# An antibody Fv against a DUF4189 protein from Notoacmeibacter

The target, a DUF4189 domain-containing protein from Notoacmeibacter sp.: MKTGLLKSAFVCCMLATGLAGITPAFAQDYYGAIAYSPERGAWGWAKDYQSQDEAEDRAMEECEQRSDGTECRVATWFRNGCGSLASGPNGWGADWGNSDWEAATKAMERCSEHSKDCKVKEKICVQQ

The starting antibody Fv: VH: QVQLQQSGPELVKPGASVKISCKASGYTFTDYYINWVKQRPGQGLEWIGRILSLYNRINYSEKFKGKATLTADKSSSTAYMHLSSLTSVDSAVYFCARRLYRPESLYVMDYWGQGTSVTVSS VL: DILLTQSPAILSVSPGERVSLSCRASQSIGQHLHWYQQRTNGSPRPLIKYASTLESGIPSRFSGSGSGTDFTLNINSVESEDIADYFCQQSFMREPTFGAGTKLELK

Predicted structure:
């Protein structure tokens, strides 16, 4: 995975101050997605896009670069929140939530419906 | 110079199948989705699905699952749409249209084929 | 599914008039809205991308505006070659959808 957070992370700092600059974050939705290839065990992610389609296309591109392009699919997408991917020997799960904990818990629950020994592979939150 | 050339008109009986081709030229075929769009006379446009030949990535509208099957041949830069079990509601003009696959903006279908008329008559 | 509602369905105008065609989205789509022209027996061609960006080769009498749910295509001074159907399309969701169109007639 490339260190591709540079552009989005630099903009998000104004949200951390939290005092009066709520208008841009309040008016702006941020999208993310996770794509996964169960056959290859590879995944990709995207965050801080302005549409679902852009986020999903980027996550798919990252997944396909880490695999031979076979069997990548969007595992989850999320708006103004977090996504997570979990996998085990016999299955996987993905979900989203308002926090990385919520997303990871739900991804583990979905994974556990299909496999034992599930582990969280990824947690991603968009800038809010 | 970008061109999408579709196969010619089809006149068929109910229950038949057709396969429409869309041959691309003047650009790198694997950089673009090929979308398929249905237009019945005097009506709007309905998206059927799209295919990205680079990864064989295919998306269908739920309405057209089971009706349409999309394929592509990278070596001939040609996309295909197979329509099965045709009935009168399938009579329409079908367009192919390209859309840049890259994740950033400009998600417009910028070049369209000339359309393929399919007529299902008893 | 994102529903795009275009109005009016048919618009009759005289040469030289300014016209505005409306497209409303059933939810916010930011600026992910595109406009196409389709002349009789022709294929759609893009006019405006991303709500307001004019496509190369399109006359400057065409312009687009809006964001969120309300979008407008303007033709500053209608010419006879502008007689066509006009469609909006969203690229916000994975499944694109189109408006039903506005038929522009010269009268």
């Amino acid at each position: 995975m490339k260190t591709g957070l540079l552009k989005s992370a630099f903009v998000c700092c104004m949200l951390a101050t939290g005092l009066a600059g709520i208008t841009p974050a309040f008016a702006q939705d941020y999208y993310g997605a996770i794509a996964y290839s169960p056959e290859r065990g590879a995944w990709g992610w995207a965050k801080d896009y302005q549409s679902q389609d852009e986020a999903e296309d980027r996550a798919m591109e990252e997944c396909e670069q880490r695999s031979d392009g076979t069997e990548c699919r969007v595992a989850t997408w999320f708006r103004n929140g977090c996504g997570s991917l979990a996998s085990g020997p016999n299955g996987w799960g993905a979900d989203w939530g308002n926090s990385d904990w919520e997303a990871a818990t739900k991804a583990m629950e979905r994974c556990s419906e299909h496999s034992k020994d599930c582990k969280v592979k990824e947690k991603i939150c968009v800038q809010q | 110079q970008v061109q999408l050339q579709q196969s010619g008109p089809e006149l068929v009986k109910p229950g038949a199948s057709v396969k429409i081709s869309c041959k691309a030229s003047g650009y790198t075929f694997t950089d673009y989705y090929i979308n398929w769009v249905k237009q019945r006379p005097g009506q709007g446009l309905e998206w059927i699905g799209r295919i990205l030949s680079l990864y064989n990535r295919i998306n269908y509208s739920e309405k057209f699952k089971g009706k349409a099957t999309l394929t592509a041949d990278k070596s001939s830069s040609t996309a295909y749409m197979h329509l099965s079990s045709l009935t009168s509601v399938d009579s329409a003009v079908y367009f192919c249209a390209r859309r840049l696959y890259r994740p950033e903006s400009l998600y417009v279908m910028d070049y369209w084929g000339q359309g393929t008329s399919v007529t299902v008559s008893s | 599914d994102i529903l795009l509602t275009q109005s009016p369905a048919i618009l009759s105008v005289s040469p030289g008039e300014r016209v505005s065609l409306s497209c409303r989205a059933s939810q916010s789509i930011g600026q992910h809205l595109h406009w196409y022209q389709q002349r009789t027996n022709g294929s759609p061609r893009p006019l405006i991308k991303y709500a307001s960006t004019l496509e190369s080769g399109i006359p400057s009498r065409f312009s687009g505006s809006g964001s969120g749910t309300d979008f407008t295509l303007n033709i500053n001074s209608v010419e006879s070659e502008d007689i066509a159907d006009y469609f909006c399309q969203q690229s916000f969701m994975r499944e694109p959808t189109f408006g039903a169109g506005t038929k522009l007639e010269l009268k």

The site centred on an acidic helix spanning target Gln52 to Gln65, flanked by loop residues Gln50 and Ser51 and strand residues Tyr31, Tyr49 and Trp77. In the starting design, heavy-chain Arg50, Arg57 and Arg99 formed salt bridges among target Asp53, Asp57 and Glu64, with tyrosines alongside. The light chain met the beginning of the helix and the loop before it.

All structures were computed, and calculation rather than experiment decided whether an edit strengthened, weakened or maintained binding. Each mutant was built on the current lead, the best design up to that point, and compared with it. Residues are numbered sequentially along each chain, without an antibody numbering scheme.

## CDR-L1 and CDR-H2

With light-chain Gln31Asn, predicted affinity was far lower. Gln31, in CDR-L1, had made no persistent target contact, and the mutant could not be placed reliably on the target. Asparagine keeps the amide on a shorter side chain, which might have disturbed the loop, but the contacts offered no explanation.

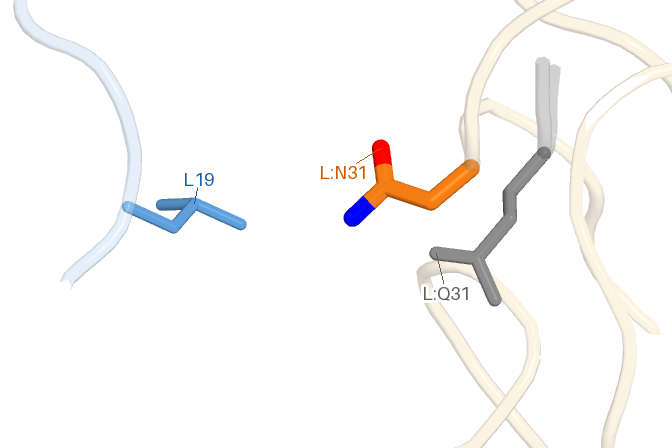
Light-chain Gln31Asn is shown with target Leu19, with the old side chain in gray, the new one in orange and the target in blue. Here and below, any dashes link polar atoms that lie close in one sampled model; some don't hold up in repeat predictions, and the text doesn't count them.

Heavy-chain Tyr55His greatly underperformed in silico. The CDR-H2 tyrosine had rested against target Glu64, whereas the histidine mutant had no dependable binding position. A smaller, more polar ring may have covered this end of the helix less well. The starting design remained the current lead.

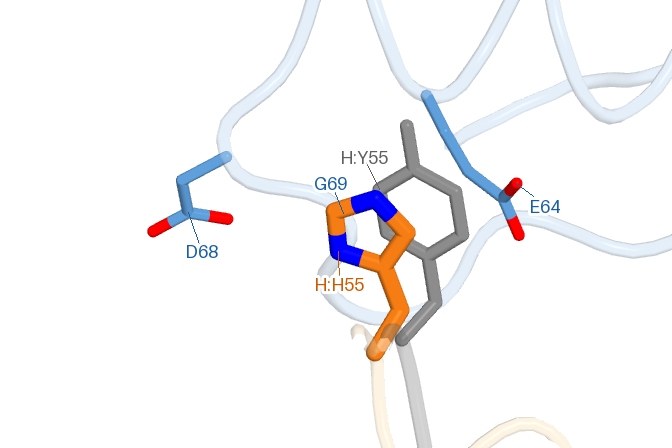
Heavy-chain Tyr55His is overlaid on the earlier design's pose, with target Glu64, Asp68 and Gly69.

## CDR-L3 and the surrounding loops

The modelled interface improved with light-chain Thr53Ile/Phe92Ser, and this mutant became the current lead. Light-chain position 53, in CDR-L2, had no lasting target contact before or after. In CDR-L3, Phe92 had leaned on target Tyr31 and Ser51 and formed a backbone-to-backbone hydrogen bond with target Asp53. Ser92 gave up the ring contacts but bonded to the backbone of both target Gln52 and Asp53.

Nearby, light-chain Met93 gained contact with target Trp77, and light-chain Arg94 gained a backbone hydrogen bond to target Gln52. A small side chain may have let the loop settle closer, although neither edit was tested alone.

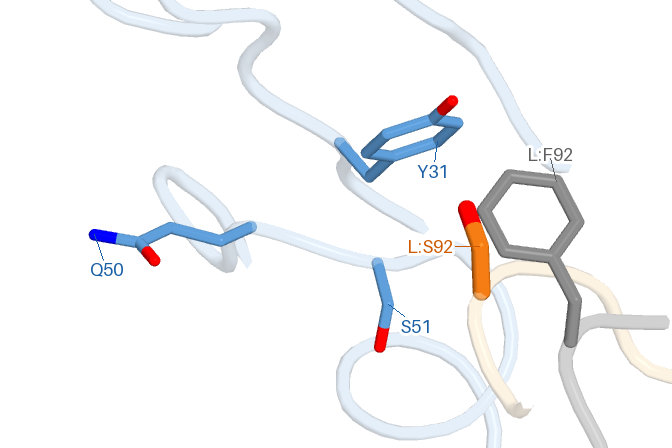
Light-chain Phe92Ser is shown with target Tyr31, Gln50 and Ser51.

Heavy-chain Leu106Asp was predicted to destabilize the complex severely. Leu106, in CDR-H3, had not engaged the target consistently, yet the mutant yielded no trustworthy docking. The contacts did not explain this. Aspartate may have removed hydrophobic support for the loop or brought unwelcome negative charge toward an acidic site.

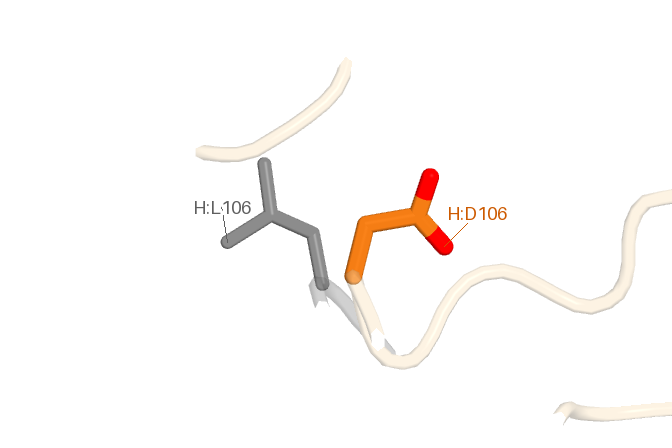
Heavy-chain Leu106Asp is overlaid on the earlier design's pose, with no target residue close enough to draw.

Light-chain Ser92His underperformed in silico. Histidine kept the backbone hydrogen bonds to target Gln52 and Asp53, restored contact with target Tyr31 and Ser51, and added a hydrogen bond to that tyrosine. Extra contacts therefore did not guarantee a better prediction. Accommodating a ring here may have cost more than it returned, and serine stayed.

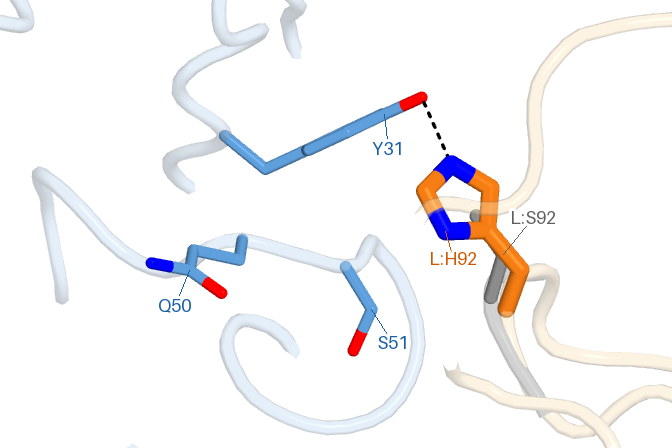
Light-chain Ser92His is shown with target Tyr31, Gln50 and Ser51.

Predicted affinity was much lower with light-chain Ser91Leu. The serine had only grazed target Ser51 and Asp53, and with leucine the model found no convincing arrangement of the complex. A bulky hydrophobic group plausibly fitted poorly so near the aspartate and its heavy-chain arginine partners.

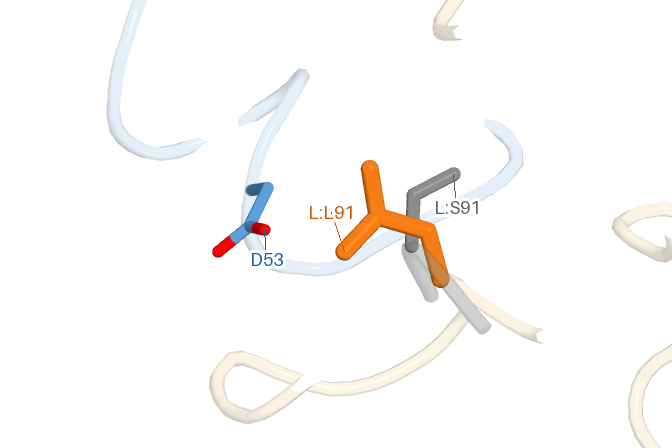
Light-chain Ser91Leu is shown with target Asp53.

## The two ends of the target helix

Heavy-chain Leu54Lys outperformed the current lead in silico and replaced it. Neither leucine nor lysine at this CDR-H2 position held a persistent target contact. Elsewhere, however, heavy-chain Tyr101 gained a hydrogen bond and side-chain contact with target Glu61. Added positive charge may have suited the acidic helix from a distance, or the benefit may have come through that tyrosine.

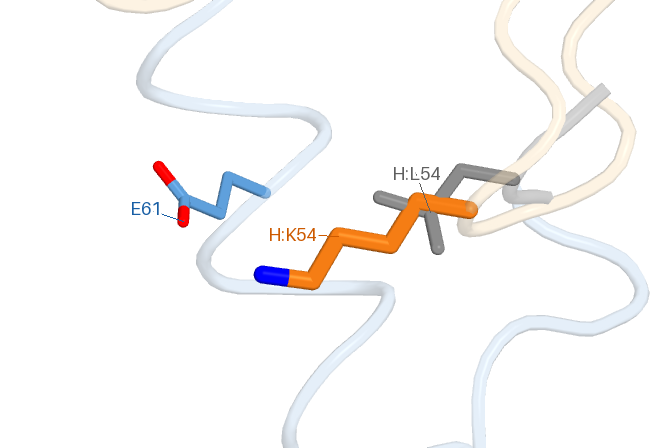
Heavy-chain Leu54Lys is shown with target Glu61.

Light-chain Tyr50Phe left predicted affinity about the same. Removing the hydroxyl from this CDR-L2 residue cost a hydrogen bond to target Glu54, and phenylalanine merely brushed target Gln50. Heavy-chain Pro103 also lost contact with target Tyr49 and Arg58, and heavy-chain Glu104 lost its salt bridge to that arginine. These interactions appeared dispensable in this mutant, but with no gain, the edit was not kept.

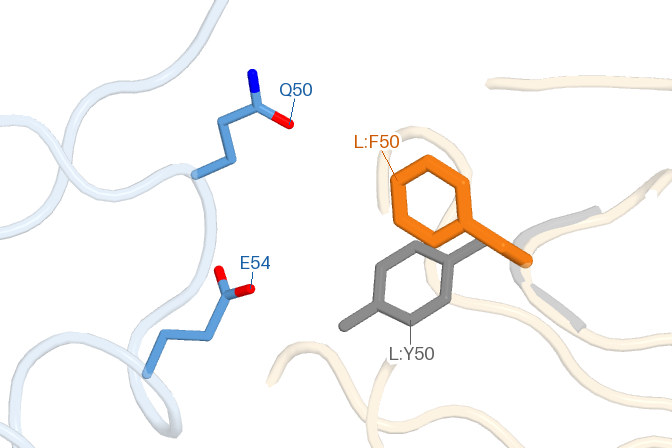
Light-chain Tyr50Phe is shown with target Gln50 and Glu54.

When heavy-chain Tyr55Phe was combined with light-chain His32Tyr, the modelled interface deteriorated sharply. Heavy-chain Tyr55 had lain against target Glu64 and Gly69, while phenylalanine lay against target Met60, Glu61 and Glu64. Light-chain Tyr32 reproduced the histidine's contacts with target Gln50 and Ser51 and its hydrogen bond to target Glu54.

Heavy-chain Pro103 and Glu104 lost the same contacts as in the previous mutant, where the prediction had hardly moved. The contacts thus gave no clear cause, and neither edit could be singled out.

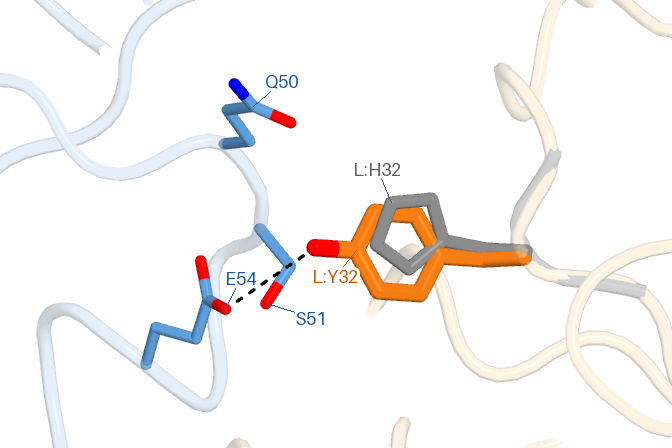
Light-chain His32Tyr is shown with target Gln50, Ser51 and Glu54, with the old binder overlaid on the new pose.

## CDR-H3 and CDR-L3

Heavy-chain Leu100Ser together with light-chain Ser92Leu underperformed by a wide margin in silico. Heavy-chain Leu100, in CDR-H3, had lacked any regular target contact, while light-chain Ser92 had supplied backbone hydrogen bonds to target Gln52 and Asp53. The mutant's placement was too uncertain to assign new contacts. Leucine might have crowded that backbone pairing, but this mutant alone could not separate the edits.

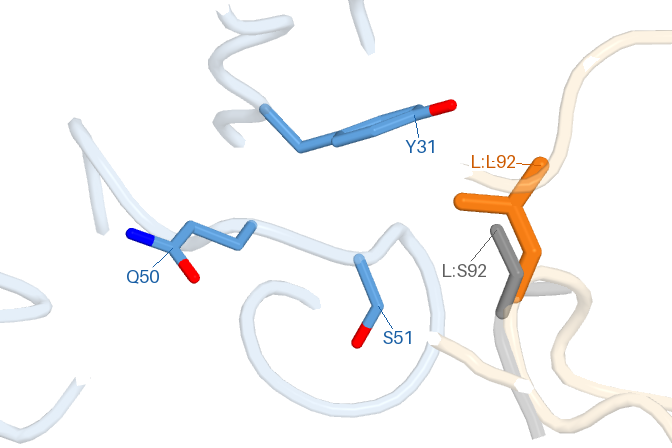
Light-chain Ser92Leu is overlaid on the earlier design's pose, with target Tyr31, Gln50 and Ser51.

Light-chain Arg94Lys was predicted to destabilize the complex markedly. Lysine retained both the backbone hydrogen bond to target Gln52 and the salt bridge to target Glu56. However, the antibody shifted on the target, and heavy-chain Pro103 and Glu104 lost their hold on target Arg58. Arginine's longer reach and flat guanidinium group may have set an orientation that charge alone could not maintain.

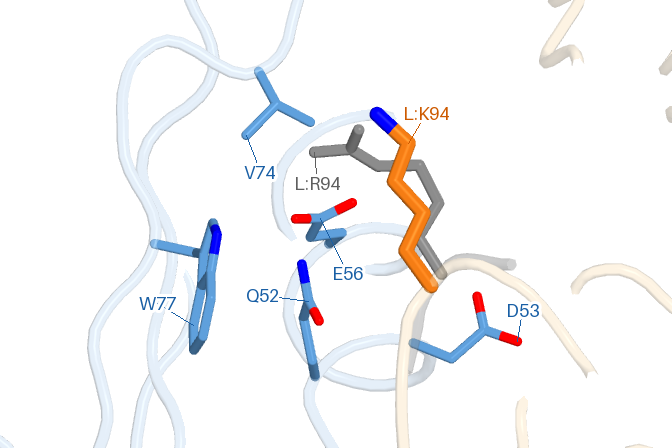
Light-chain Arg94Lys is shown with target Gln52, Asp53, Glu56, Val74 and Trp77.

With heavy-chain Leu100Ser alone, predicted affinity was higher, and the mutant became the current lead. Serine, like leucine, made no sustained target contact, so any effect was presumably indirect, perhaps through the shape of CDR-H3. This result also pointed to light-chain Ser92Leu as the damaging edit in the earlier pair.

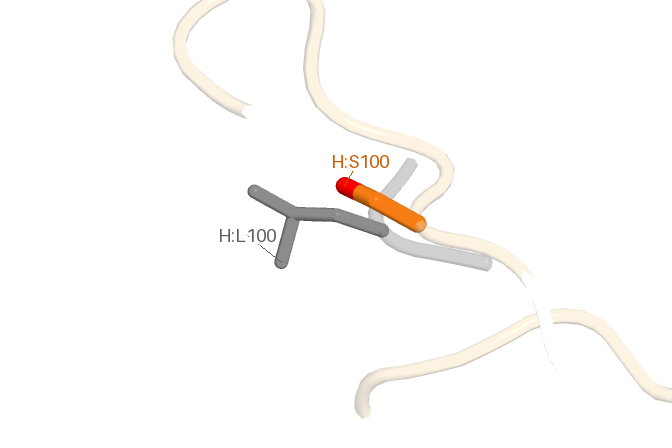
Heavy-chain Leu100Ser is shown, with no target residue near enough to draw.

## The acidic face of the helix

The modelled interface deteriorated greatly with heavy-chain Tyr33Arg/Tyr101Ser. Tyr33, in CDR-H1, had pressed against and hydrogen-bonded to target Asp57, and Tyr101, in CDR-H3, had done likewise with target Glu61. The mutant had no reliable bound arrangement. A tyrosine can both cover a side chain and donate a hydrogen bond to its carboxylate; serine lacks that reach, and another arginine may have crowded those already around target Asp57. Either edit, or both, could have been responsible.

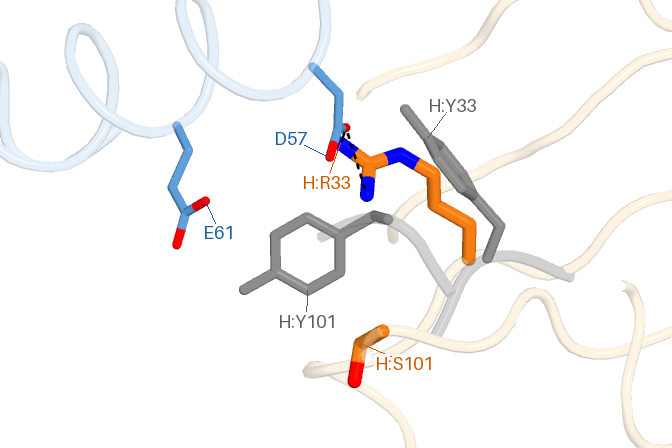
Heavy-chain Tyr33Arg/Tyr101Ser is shown with target Asp57 and Glu61.

Heavy-chain Tyr55Lys fell far short of the current lead in silico. Tyrosine had been lying against target Glu61 and Glu64, and although lysine would seem a natural partner for them, no credible complex emerged. Taken with the histidine mutant, this suggested that tyrosine's broad ring mattered more here than complementary charge.

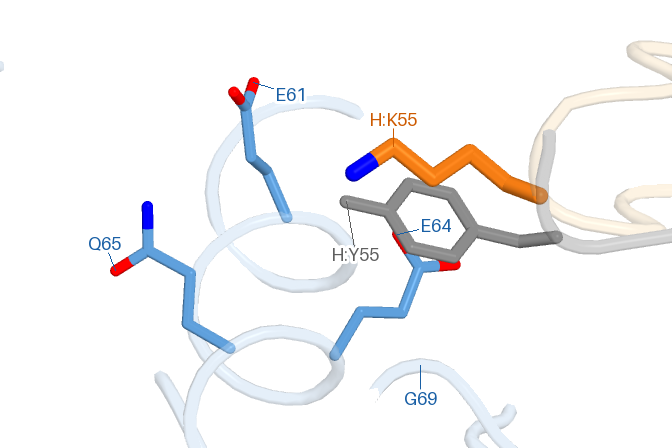
Heavy-chain Tyr55Lys is shown with target Glu61, Glu64, Gln65 and Gly69.

For heavy-chain Arg50Glu combined with light-chain Ser92Thr, predicted affinity was far lower. Heavy-chain Arg50, in CDR-H2, had formed a salt bridge with target Asp53, and light-chain Ser92 had paired with the backbone of target Gln52 and Asp53. The mutant could not be positioned with any certainty. Repulsion between glutamate and the aspartate was a plausible cause, though threonine's extra methyl group could also have interfered.

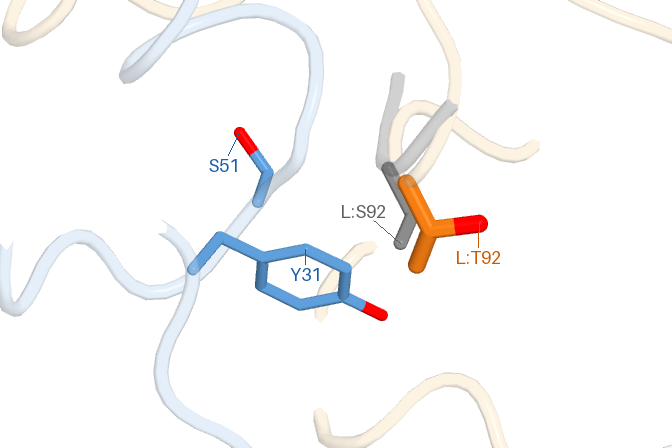
Light-chain Ser92Thr is overlaid on the earlier design's pose, with target Tyr31 and Ser51.

## The whole interface

The best design overall carried heavy-chain Leu54Lys/Leu100Ser and light-chain Thr53Ile/Phe92Ser. It far outperformed the starting design in silico, and its interface was predicted with confidence.

Its sequence: VH: QVQLQQSGPELVKPGASVKISCKASGYTFTDYYINWVKQRPGQGLEWIGRILSKYNRINYSEKFKGKATLTADKSSSTAYMHLSSLTSVDSAVYFCARRSYRPESLYVMDYWGQGTSVTVSS VL: DILLTQSPAILSVSPGERVSLSCRASQSIGQHLHWYQQRTNGSPRPLIKYASILESGIPSRFSGSGSGTDFTLNINSVESEDIADYFCQQSSMREPTFGAGTKLELK

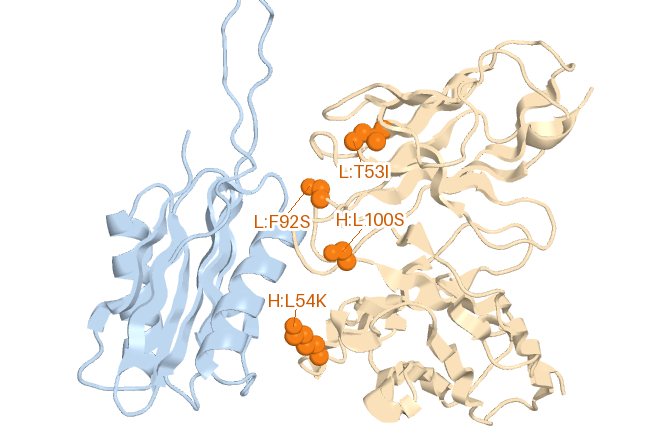
The final complex is shown with the target in pale blue, the binder in pale orange and the side chains that differ from the start as orange spheres.

The predictions favored a binder that met the acidic helix with arginines and tyrosines. Heavy-chain Arg50 and Arg99 paired with target Asp53, Arg57 and Arg99 with target Asp57, and Arg57 with target Glu64. Heavy-chain Arg102 reached target Glu61, though it sat near the like charge of target Arg58. Heavy-chain Tyr33 and Tyr107 hydrogen-bonded to target Asp57, Tyr101 bonded to target Glu61, and Tyr55 covered target Glu61 and Glu64. Several of these residues were never edited alone, so their importance was inferred from the structure.

At the beginning of the helix, the predictions favored small serines at light-chain positions 91 and 92, apparently leaving room for backbone pairing with target Gln52 and Asp53, and arginine at light-chain position 94 opposite target Glu56. Light-chain His32 bonded to target Glu54, while light-chain Met93 rested against target Gln52 and Trp77. Away from direct contact, lysine at heavy-chain position 54 and serine at heavy-chain position 100 were preferred to leucine.

The predictions argued against added bulk at light-chain positions 91 and 92, histidine or lysine in place of heavy-chain Tyr55, and, more tentatively, new negative charge near this acidic site. They also warned against assuming that a conservative edit, or one at a position without target contacts, would be harmless.